User: My target is the hydrogenase maturation factor HypC from Pseudomonadota: MCLAIPARVVSVDSDEMAIVALEGIRKPVSTALLEEVAVGDYVLVHVGYALHKLSEEEAERTLQLMAEAGVLAEELEEMAGEPVVGTDA
The starting design is an antibody Fv: VH: QVQLVQSGAEVKKPGASVKVSCKGSGYTFTNNPLHWVRQAPGQRLEWIGEIYPKNGEAYYNQKFKGRVTLTVDISASTAYMELSSLRSEDTAVYYCARLVPLDKKDLALDVWGQGTLVTVSS VL: DVVMTQSPLSLPVTPGEPASISCRSSQSVLQNNGFTSTNWYLQKPGQSPQLLIYGVSNRFSGVPDRFSGSGSGTDFTLKISRVEAEDVGVYYCMQVTSTSATFGQGTKVEIK

In silico complex, binder last:
């Protein structure tokens, strides 16, 4: 089961596309469900879509709760999509 | 039209540092990550790292971590790559390039700077 | 780390002939992994690289339709249906992943 995860918008384009990033891990997403998206916004991401905007405080709190629940590292690894063995420092 | 214009060629001695600039125009500079790539004579293109101009966060190829620093000056729409402790092997053309989302699942470097030759010689 | 391997590394052609360049990644892009985008670039003599193909098979704006890309998994191919003199240069495959970017060694296409 994929969790929805907060991420920061690091790129926007005119065709309802953006790049989001969390902890140096980037992915393209569709912003088709949102009216306005700007670089620096936080969004909740699920299955390649930005679902809705979050405040920075809400995003930070959500990431904190995920870390305290012990699920953040696993979600980041899944988001990165890298093989587990020997690919990162 | 989107352009990335880089600073001019540099000649350096081993042990020195070099700082290459990349000025963006024709787009909102903070809307896209910038990547740095180099090409030594007769060699393949080699990725150095990327920077997100809005907040200045940078990420590096492990091979360069500790020697390279990426920064931006948003007010000048300019990114910088500084490489320290230069060696002769660092002689290369250094490029900046802009990362764009082209569709829901594809990213590419669509616009490249003209390149900056850095020569490291005794 | 992903390693991109191209073949051939040198490809002399006669104008009007087809050309085909292969690229193999050391890791499959179809695994249950995050994000990977496979692209092709041309670096003409004395110029910076220019984007030809993105996302395996999509021609970038302004690229002639004699260029096509295909592939899946670990194996990708760029084809030029009829090589023209202006197509000389070094062709690179490249992958952008969630954390990095990696280029192949390049294939030098030149006129016989």
């Amino acid at each position: 089961m994929c969790l929805a995860i907060p991420a920061r918008v690091v790129s926007v384009d005119s065709d309802e596309m953006a790049i989001v990033a969390l902890e140096g891990i980037r992915k393209p997403v569709s912003t088709a469900l949102l009216e306005e998206v700007a670089v620096g916004d936080y969004v909740l991401v699920h299955v390649g879509y930005a679902l809705h905007k979050l405040s920075e405080e809400e995003a930070e709190r959500t990431l904190q709760l995920m870390a305290e629940a012990g699920v953040l590292a696993e979600e980041l690894e899944e988001m990165a999509g890298e093989p587990v063995v020997g690919t990162d420092a | 039209q989107v352009q990335l214009v880089q600073s001019g060629a540099e000649v350096k001695k081993p042990g020195a540092s070099v700082k290459v600039s990349c000025k963006g125009s024709g787009y909102t500079f903070t809307n896209n990550p910038l990547h740095w790539v180099r090409q030594a004579p007769g060699q393949r293109l080699e990725w150095i790292g990327e920077i997100y101009p809005k907040n200045g966060e940078a990420y590096y190829n492990q091979k360069f971590k500790g020697r390279v620093t990426l920064t931006v000056d948003i007010s000048a729409s300019t990114a910088y790559m500084e490489l320290s402790s230069l060696r002769s092997e660092d002689t290369a053309v250094y490029y900046c390039a802009r990362l764009v989302p082209l569709d829901k699942k594809d990213l590419a470097l669509d616009v490249w700077g003209q390149g900056t030759l850095v020569t490291v010689s005794s | 780390d992903v390693v991109m391997t191209q073949s051939p590394l040198s490809l002399p052609v006669t104008p009007g002939e087809p050309a085909s360049i292969s690229c193999r990644s050391s890791q499959s892009v179809l695994q249950n992994n995050g994000f990977t985008s496979t692209n092709w670039y041309l670096q003409k003599p004395g110029q910076s690289p220019q984007l030809l193909i993105y996302g395996v098979s999509n021609r970038f704006s302004g690229v002639p339709d004699r260029f096509s890309g295909s592939g899946s998994g670990t194996d990708f191919t760029l084809k030029i249906s009829r090589v023209e003199a202006e197509d000389v240069g070094v062709y690179y495959c490249m992958q952008v992943t969630s954390t990095s970017a990696t280029f192949g060694q390049g294939t030098k296409v030149e006129i016989k």
How does it sit on the target?

Advisor: All structures and outcomes here are computed predictions, unchecked by experiment. Numbering runs sequentially along each chain, not by an antibody scheme.

The heavy loops cover the target's strands around V10, S11 and I19, while heavy E50 forms a salt bridge with target R26. Light CDR3 hydrogen-bonds to that same arginine and to the backbone of target M79 and A80.

User: The first trial is heavy E57W, replacing a CDR2 glutamate that forms a salt bridge with target R8. Does it make the association less stable?

Advisor: Yes, predicted stability falls, so the start remains the running best. The variant has no reliable pose, but losing the charge pair is a plausible cause.

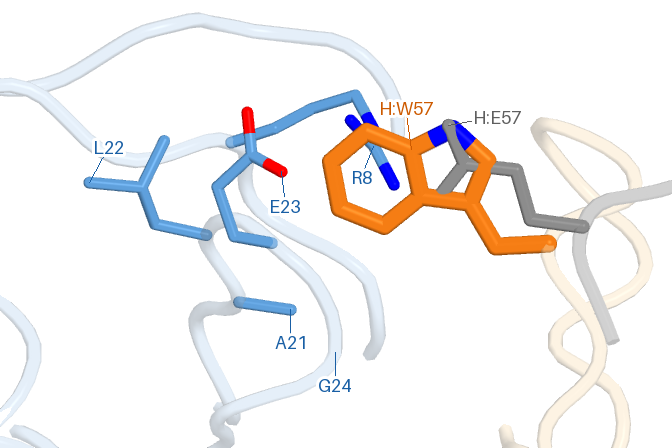
Heavy E57W laid onto the earlier pose near target R8, A21 and E23, with the old side chain gray, the new one orange and target residues blue. Each close-up shows one of several predicted models, with close polar atoms joined by dashes; the text goes by what most predictions agree on, which may be fewer bonds.

User: Heavy K54, also in CDR2, rests against target V39. Can you tell me whether K54M damages the interface?

Advisor: No, predicted binding holds, though the swap isn't kept. Methionine meets target V39 too, and heavy K104 gains contact with target S30. The lysine's charge seems dispensable.

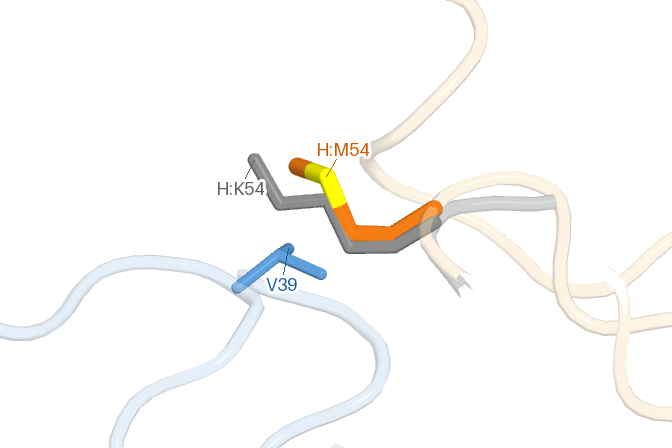
Heavy K54M beside target V39.

User: If that lysine against target V39 became tyrosine, heavy K54Y, what would you anticipate?

Advisor: A predicted improvement, making this the running best. The tyrosine hydrogen-bonds to target R8 and lies against R8, V10, V39 and G40. Its broad ring probably covers this patch better than a flexible chain, outweighing some hydrogen bonds lost at light S98.

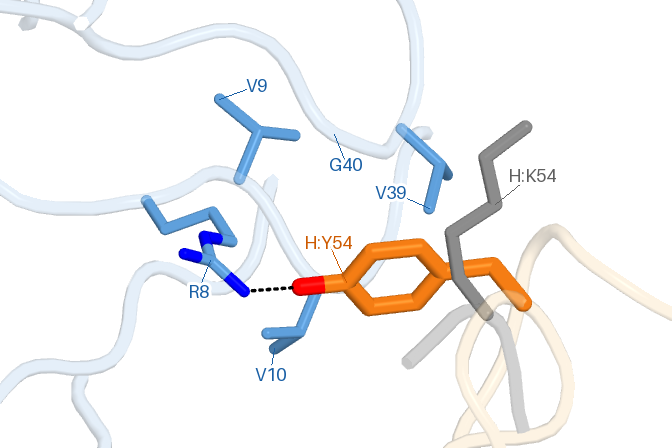
Heavy K54Y among target R8, V10, V39 and G40.

User: Light S28, in CDR1, now shares a backbone hydrogen bond with target V84. Tell me if S28R compromises binding.

Advisor: No, modelled binding is intact, and the running best stands. Arginine only grazes target V84, suggesting that the backbone bond matters little.

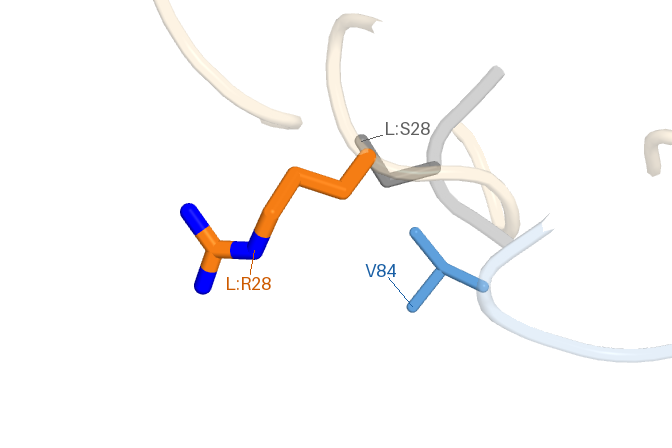
Light S28R near target V84.

User: Heavy Y54 covers the patch around target R8 and V39, and light T99 in CDR3 touches target I25. Would heavy Y54A + light T99V give a stronger or weaker binder?

Advisor: Weaker, by prediction, so neither swap stays. Valine still touches target I25, but alanine hardly reaches target V39 and gives up the rest of the patch. The missing ring is the likelier cause, although the trial doesn't separate the swaps.

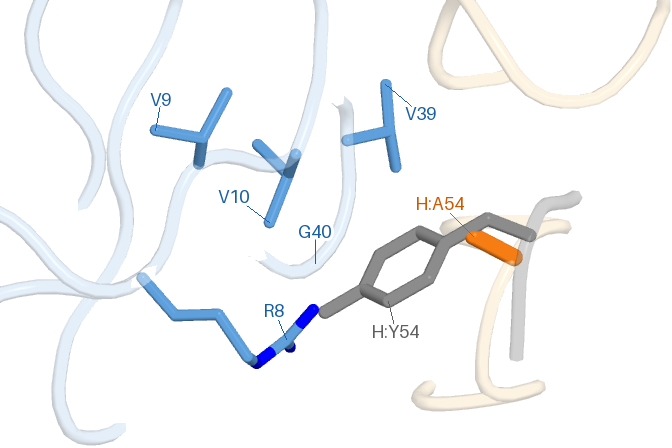
Heavy Y54A with target R8, V10, V39 and G40.

User: Heavy N31, in CDR1, hydrogen-bonds through its backbone to target S11 and V12 and leans on V12. Light V29 brushes target P83. Does heavy N31F + light V29I destabilize the association?

Advisor: Yes, it is predicted to be far less stable, and the pair is dropped. No dependable pose emerges. A bulky ring might disturb the backbone pairing, but either swap could contribute.

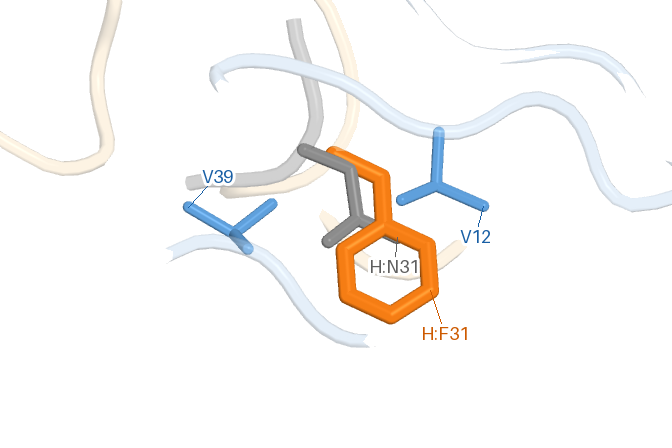
Heavy N31F near target V12 and V39.

User: Heavy Y52, in CDR2, lies against target V10 and A21. Would Y52R damage the interface?

Advisor: Yes, predicted binding suffers greatly, so tyrosine stays. The variant can't be placed with confidence. Presumably a flexible, charged side chain is a poor substitute for a ring on these nonpolar residues.

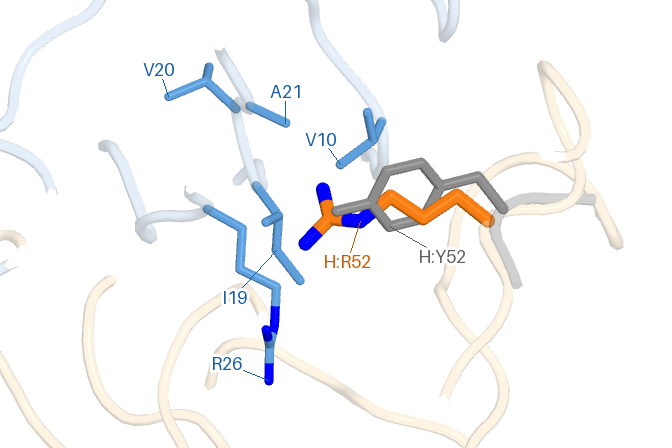
Heavy Y52R laid onto the earlier pose, with target V10, I19, A21 and R26.

User: What would you expect from heavy N31W alone, at the position paired with target S11 and V12?

Advisor: A large decline in computed binding, and the swap is discarded. There is no trustworthy pose, but this time the loss belongs to heavy position 31. Tryptophan may be too large to let the backbones meet.

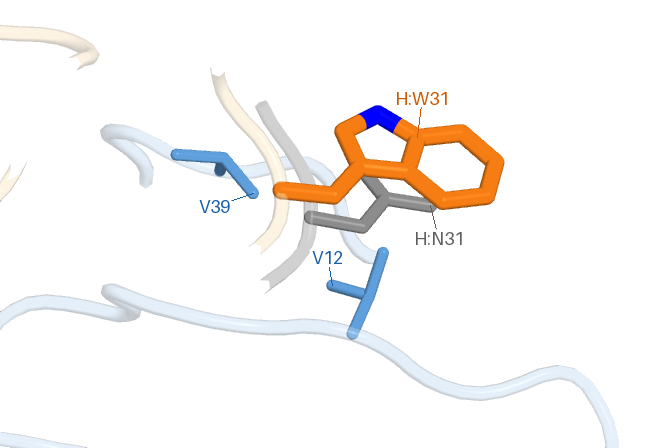
Heavy N31W near target V12 and V39.

User: Heavy N31I + heavy N55L changes that same asparagine and a CDR2 one that grazes target R8. Tell me if it compromises binding.

Advisor: Yes, severely in the prediction, so both asparagines stay. With no reliable pose and paired swaps, the cause is uncertain, though it fits heavy position 31 tolerating hydrophobic replacements poorly.

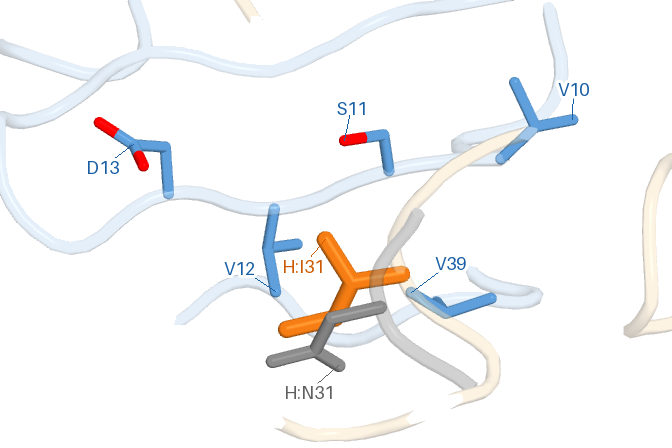
Heavy N31I laid onto the earlier pose, with target S11, V12, D13 and V39.

User: Light N32, in CDR1, touches target E78 and hydrogen-bonds to its backbone. Would you call N32S stronger or weaker?

Advisor: Neither; predicted binding is comparable, and the swap isn't adopted. Serine makes no lasting contact, so the link to target E78 apparently adds little.

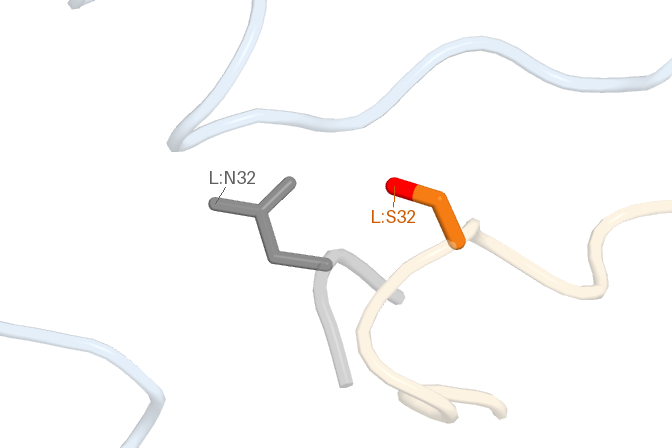
Light N32S, with the old binder laid onto the new pose and no target residue close enough to draw.

User: Heavy P101, in CDR3, sits against target M17, A18 and I19. Does P101I make the association less stable?

Advisor: No, the modelled association becomes more stable, and the swap joins heavy Y54 in the running best. Isoleucine contacts target M17 and I19, and the pose shifts. Heavy Y52 gains target I19 and R26, and heavy Y59 also reaches R26, while heavy N31 loses target V12 and heavy N32 its bond to target S11. The gain could come from the larger hydrophobic side chain, a freer loop or the new seating.

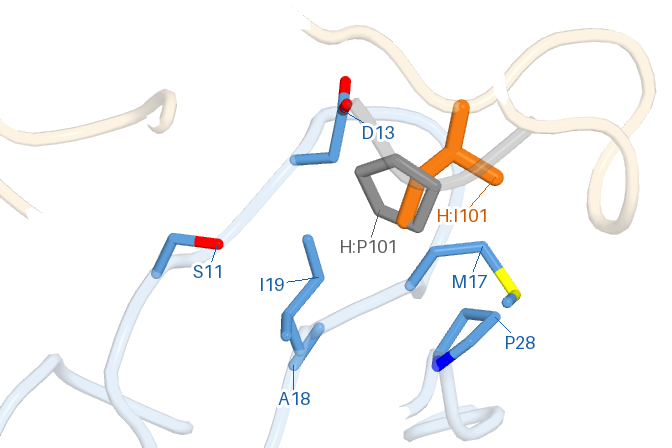
Heavy P101I with target D13, M17, A18, I19 and P28.

User: In heavy CDR1, N32 now only skims target S11, and P33 rests on target I19. Can you tell me whether heavy N32H + heavy P33I damages the interface?

Advisor: No, predicted binding benefits greatly, and both swaps enter the running best. Histidine lies against target D13, and isoleucine keeps the contact with target I19. Heavy N31 regains target V12, heavy Y52 trades target I19 and R26 for A21, and heavy E57 loses its salt bridge. The loop probably fits the strand better, with a polar ring by the aspartate and a nonpolar chain on the isoleucine, but neither swap can be credited alone.

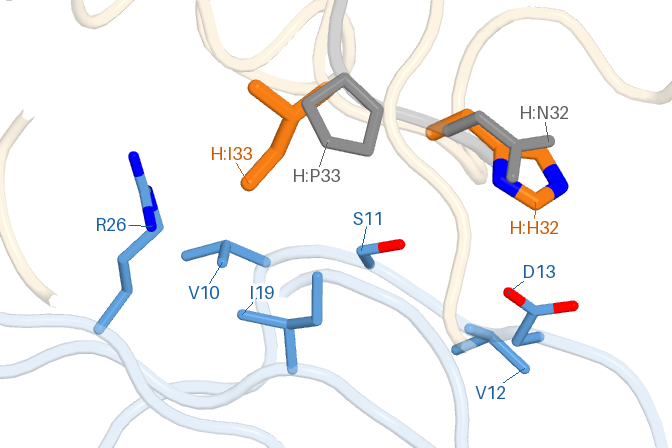
Heavy N32H + heavy P33I with target S11, V12, D13 and I19.

User: Light S28 now brushes target P83. What outcome would you anticipate for S28M?

Advisor: Essentially no change in predicted binding, so serine stays. Methionine only skims target V84 and T87, probably burying too little surface to help.

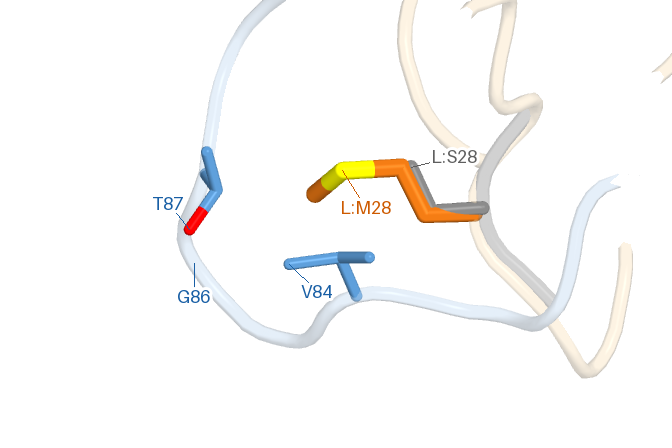
Light S28M near target V84, G86 and T87.

User: Light N33, in CDR1, just reaches target G81. Tell me if N33D compromises binding.

Advisor: No, computed binding is intact, with the running best unchanged. Aspartate finds no steady partner, and there seems to have been little to lose.

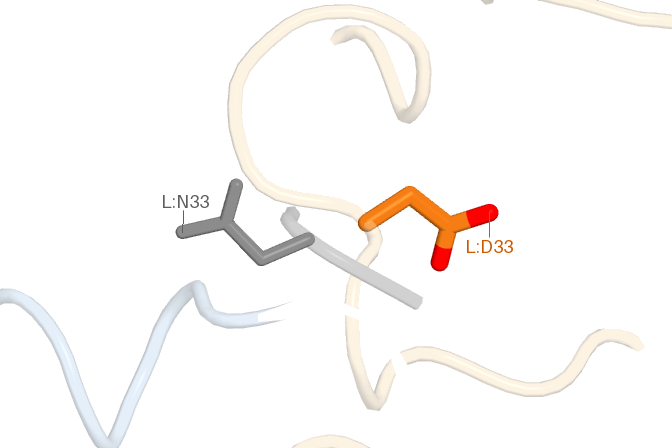
Light N33D, with the old binder laid onto the new pose and no target residue within drawing range.

User: Light S28 grazes target P83, and the backbone of light S100 in CDR3 hydrogen-bonds to target R26. Is light S28R + light S100R stronger or weaker?

Advisor: Neither; the prediction is much as before, and the pair isn't kept. Light R28 has no consistent contact, and light R100 only brushes target R26. The contacts don't explain why losing the hydrogen bond costs so little.

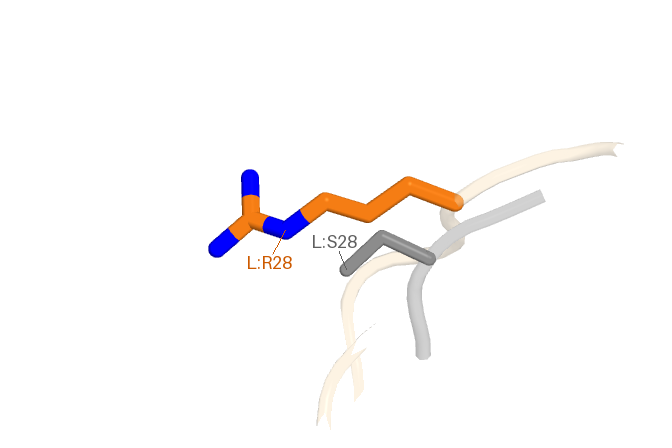
Light S28R, with no target residue near enough to show.

User: Light N32 has no steady target contact in the running best. Does N32S make the association less stable in this setting?

Advisor: No, predicted stability is about the same, and asparagine stays. Serine doesn't engage the target either, which probably explains the result, although heavy N31 loses its packing against target V12.

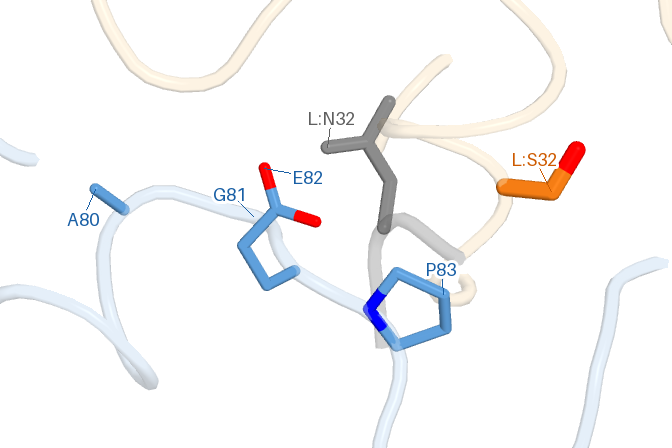
Light N32S with target A80, G81, E82 and P83.

User: Which design ranks best overall?

Advisor: The one carrying heavy N32H + P33I + K54Y + P101I, which has a confidently modelled interface and is predicted to bind far better than the start: VH: QVQLVQSGAEVKKPGASVKVSCKGSGYTFTNHILHWVRQAPGQRLEWIGEIYPYNGEAYYNQKFKGRVTLTVDISASTAYMELSSLRSEDTAVYYCARLVILDKKDLALDVWGQGTLVTVSS VL: DVVMTQSPLSLPVTPGEPASISCRSSQSVLQNNGFTSTNWYLQKPGQSPQLLIYGVSNRFSGVPDRFSGSGSGTDFTLKISRVEAEDVGVYYCMQVTSTSATFGQGTKVEIK

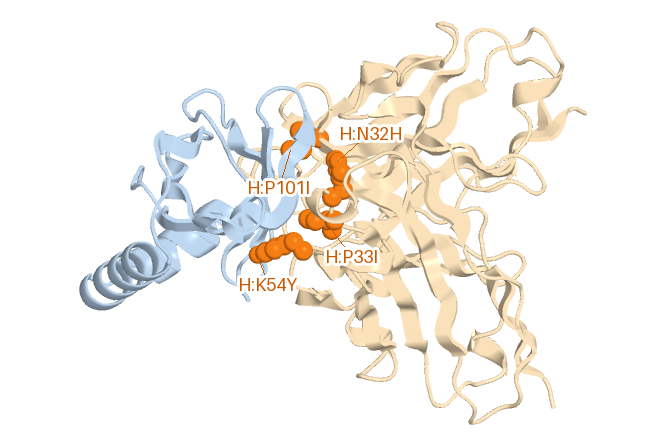
The whole final complex, with the target pale blue, the binder pale orange and side chains that differ from the start as orange spheres.

User: What does this target want from a binder?

Advisor: The predictions favor heavy loops that cover its strands with aromatic and nonpolar side chains. That means tyrosine at heavy 52 over target V10 and A21, tyrosine at heavy 54 over target R8, V10, V39 and G40, and isoleucine at heavy 101 by target M17 and I19. Heavy H32 and I33 are favored as a pair, beside a heavy N31 whose backbone bonds to target S11 and V12. Heavy E50 and the light CDR3 backbone hold target R26, though no trial tests that salt bridge.

The predictions argue against bulky hydrophobic residues at heavy 31, arginine at heavy 52 and probably a small residue at heavy 54. Tryptophan at heavy 57 is also disfavored, even though the best design does without the salt bridge there. The swaps at light 28, 32 and 33, near the target's C-terminal stretch, leave predicted binding about where it was.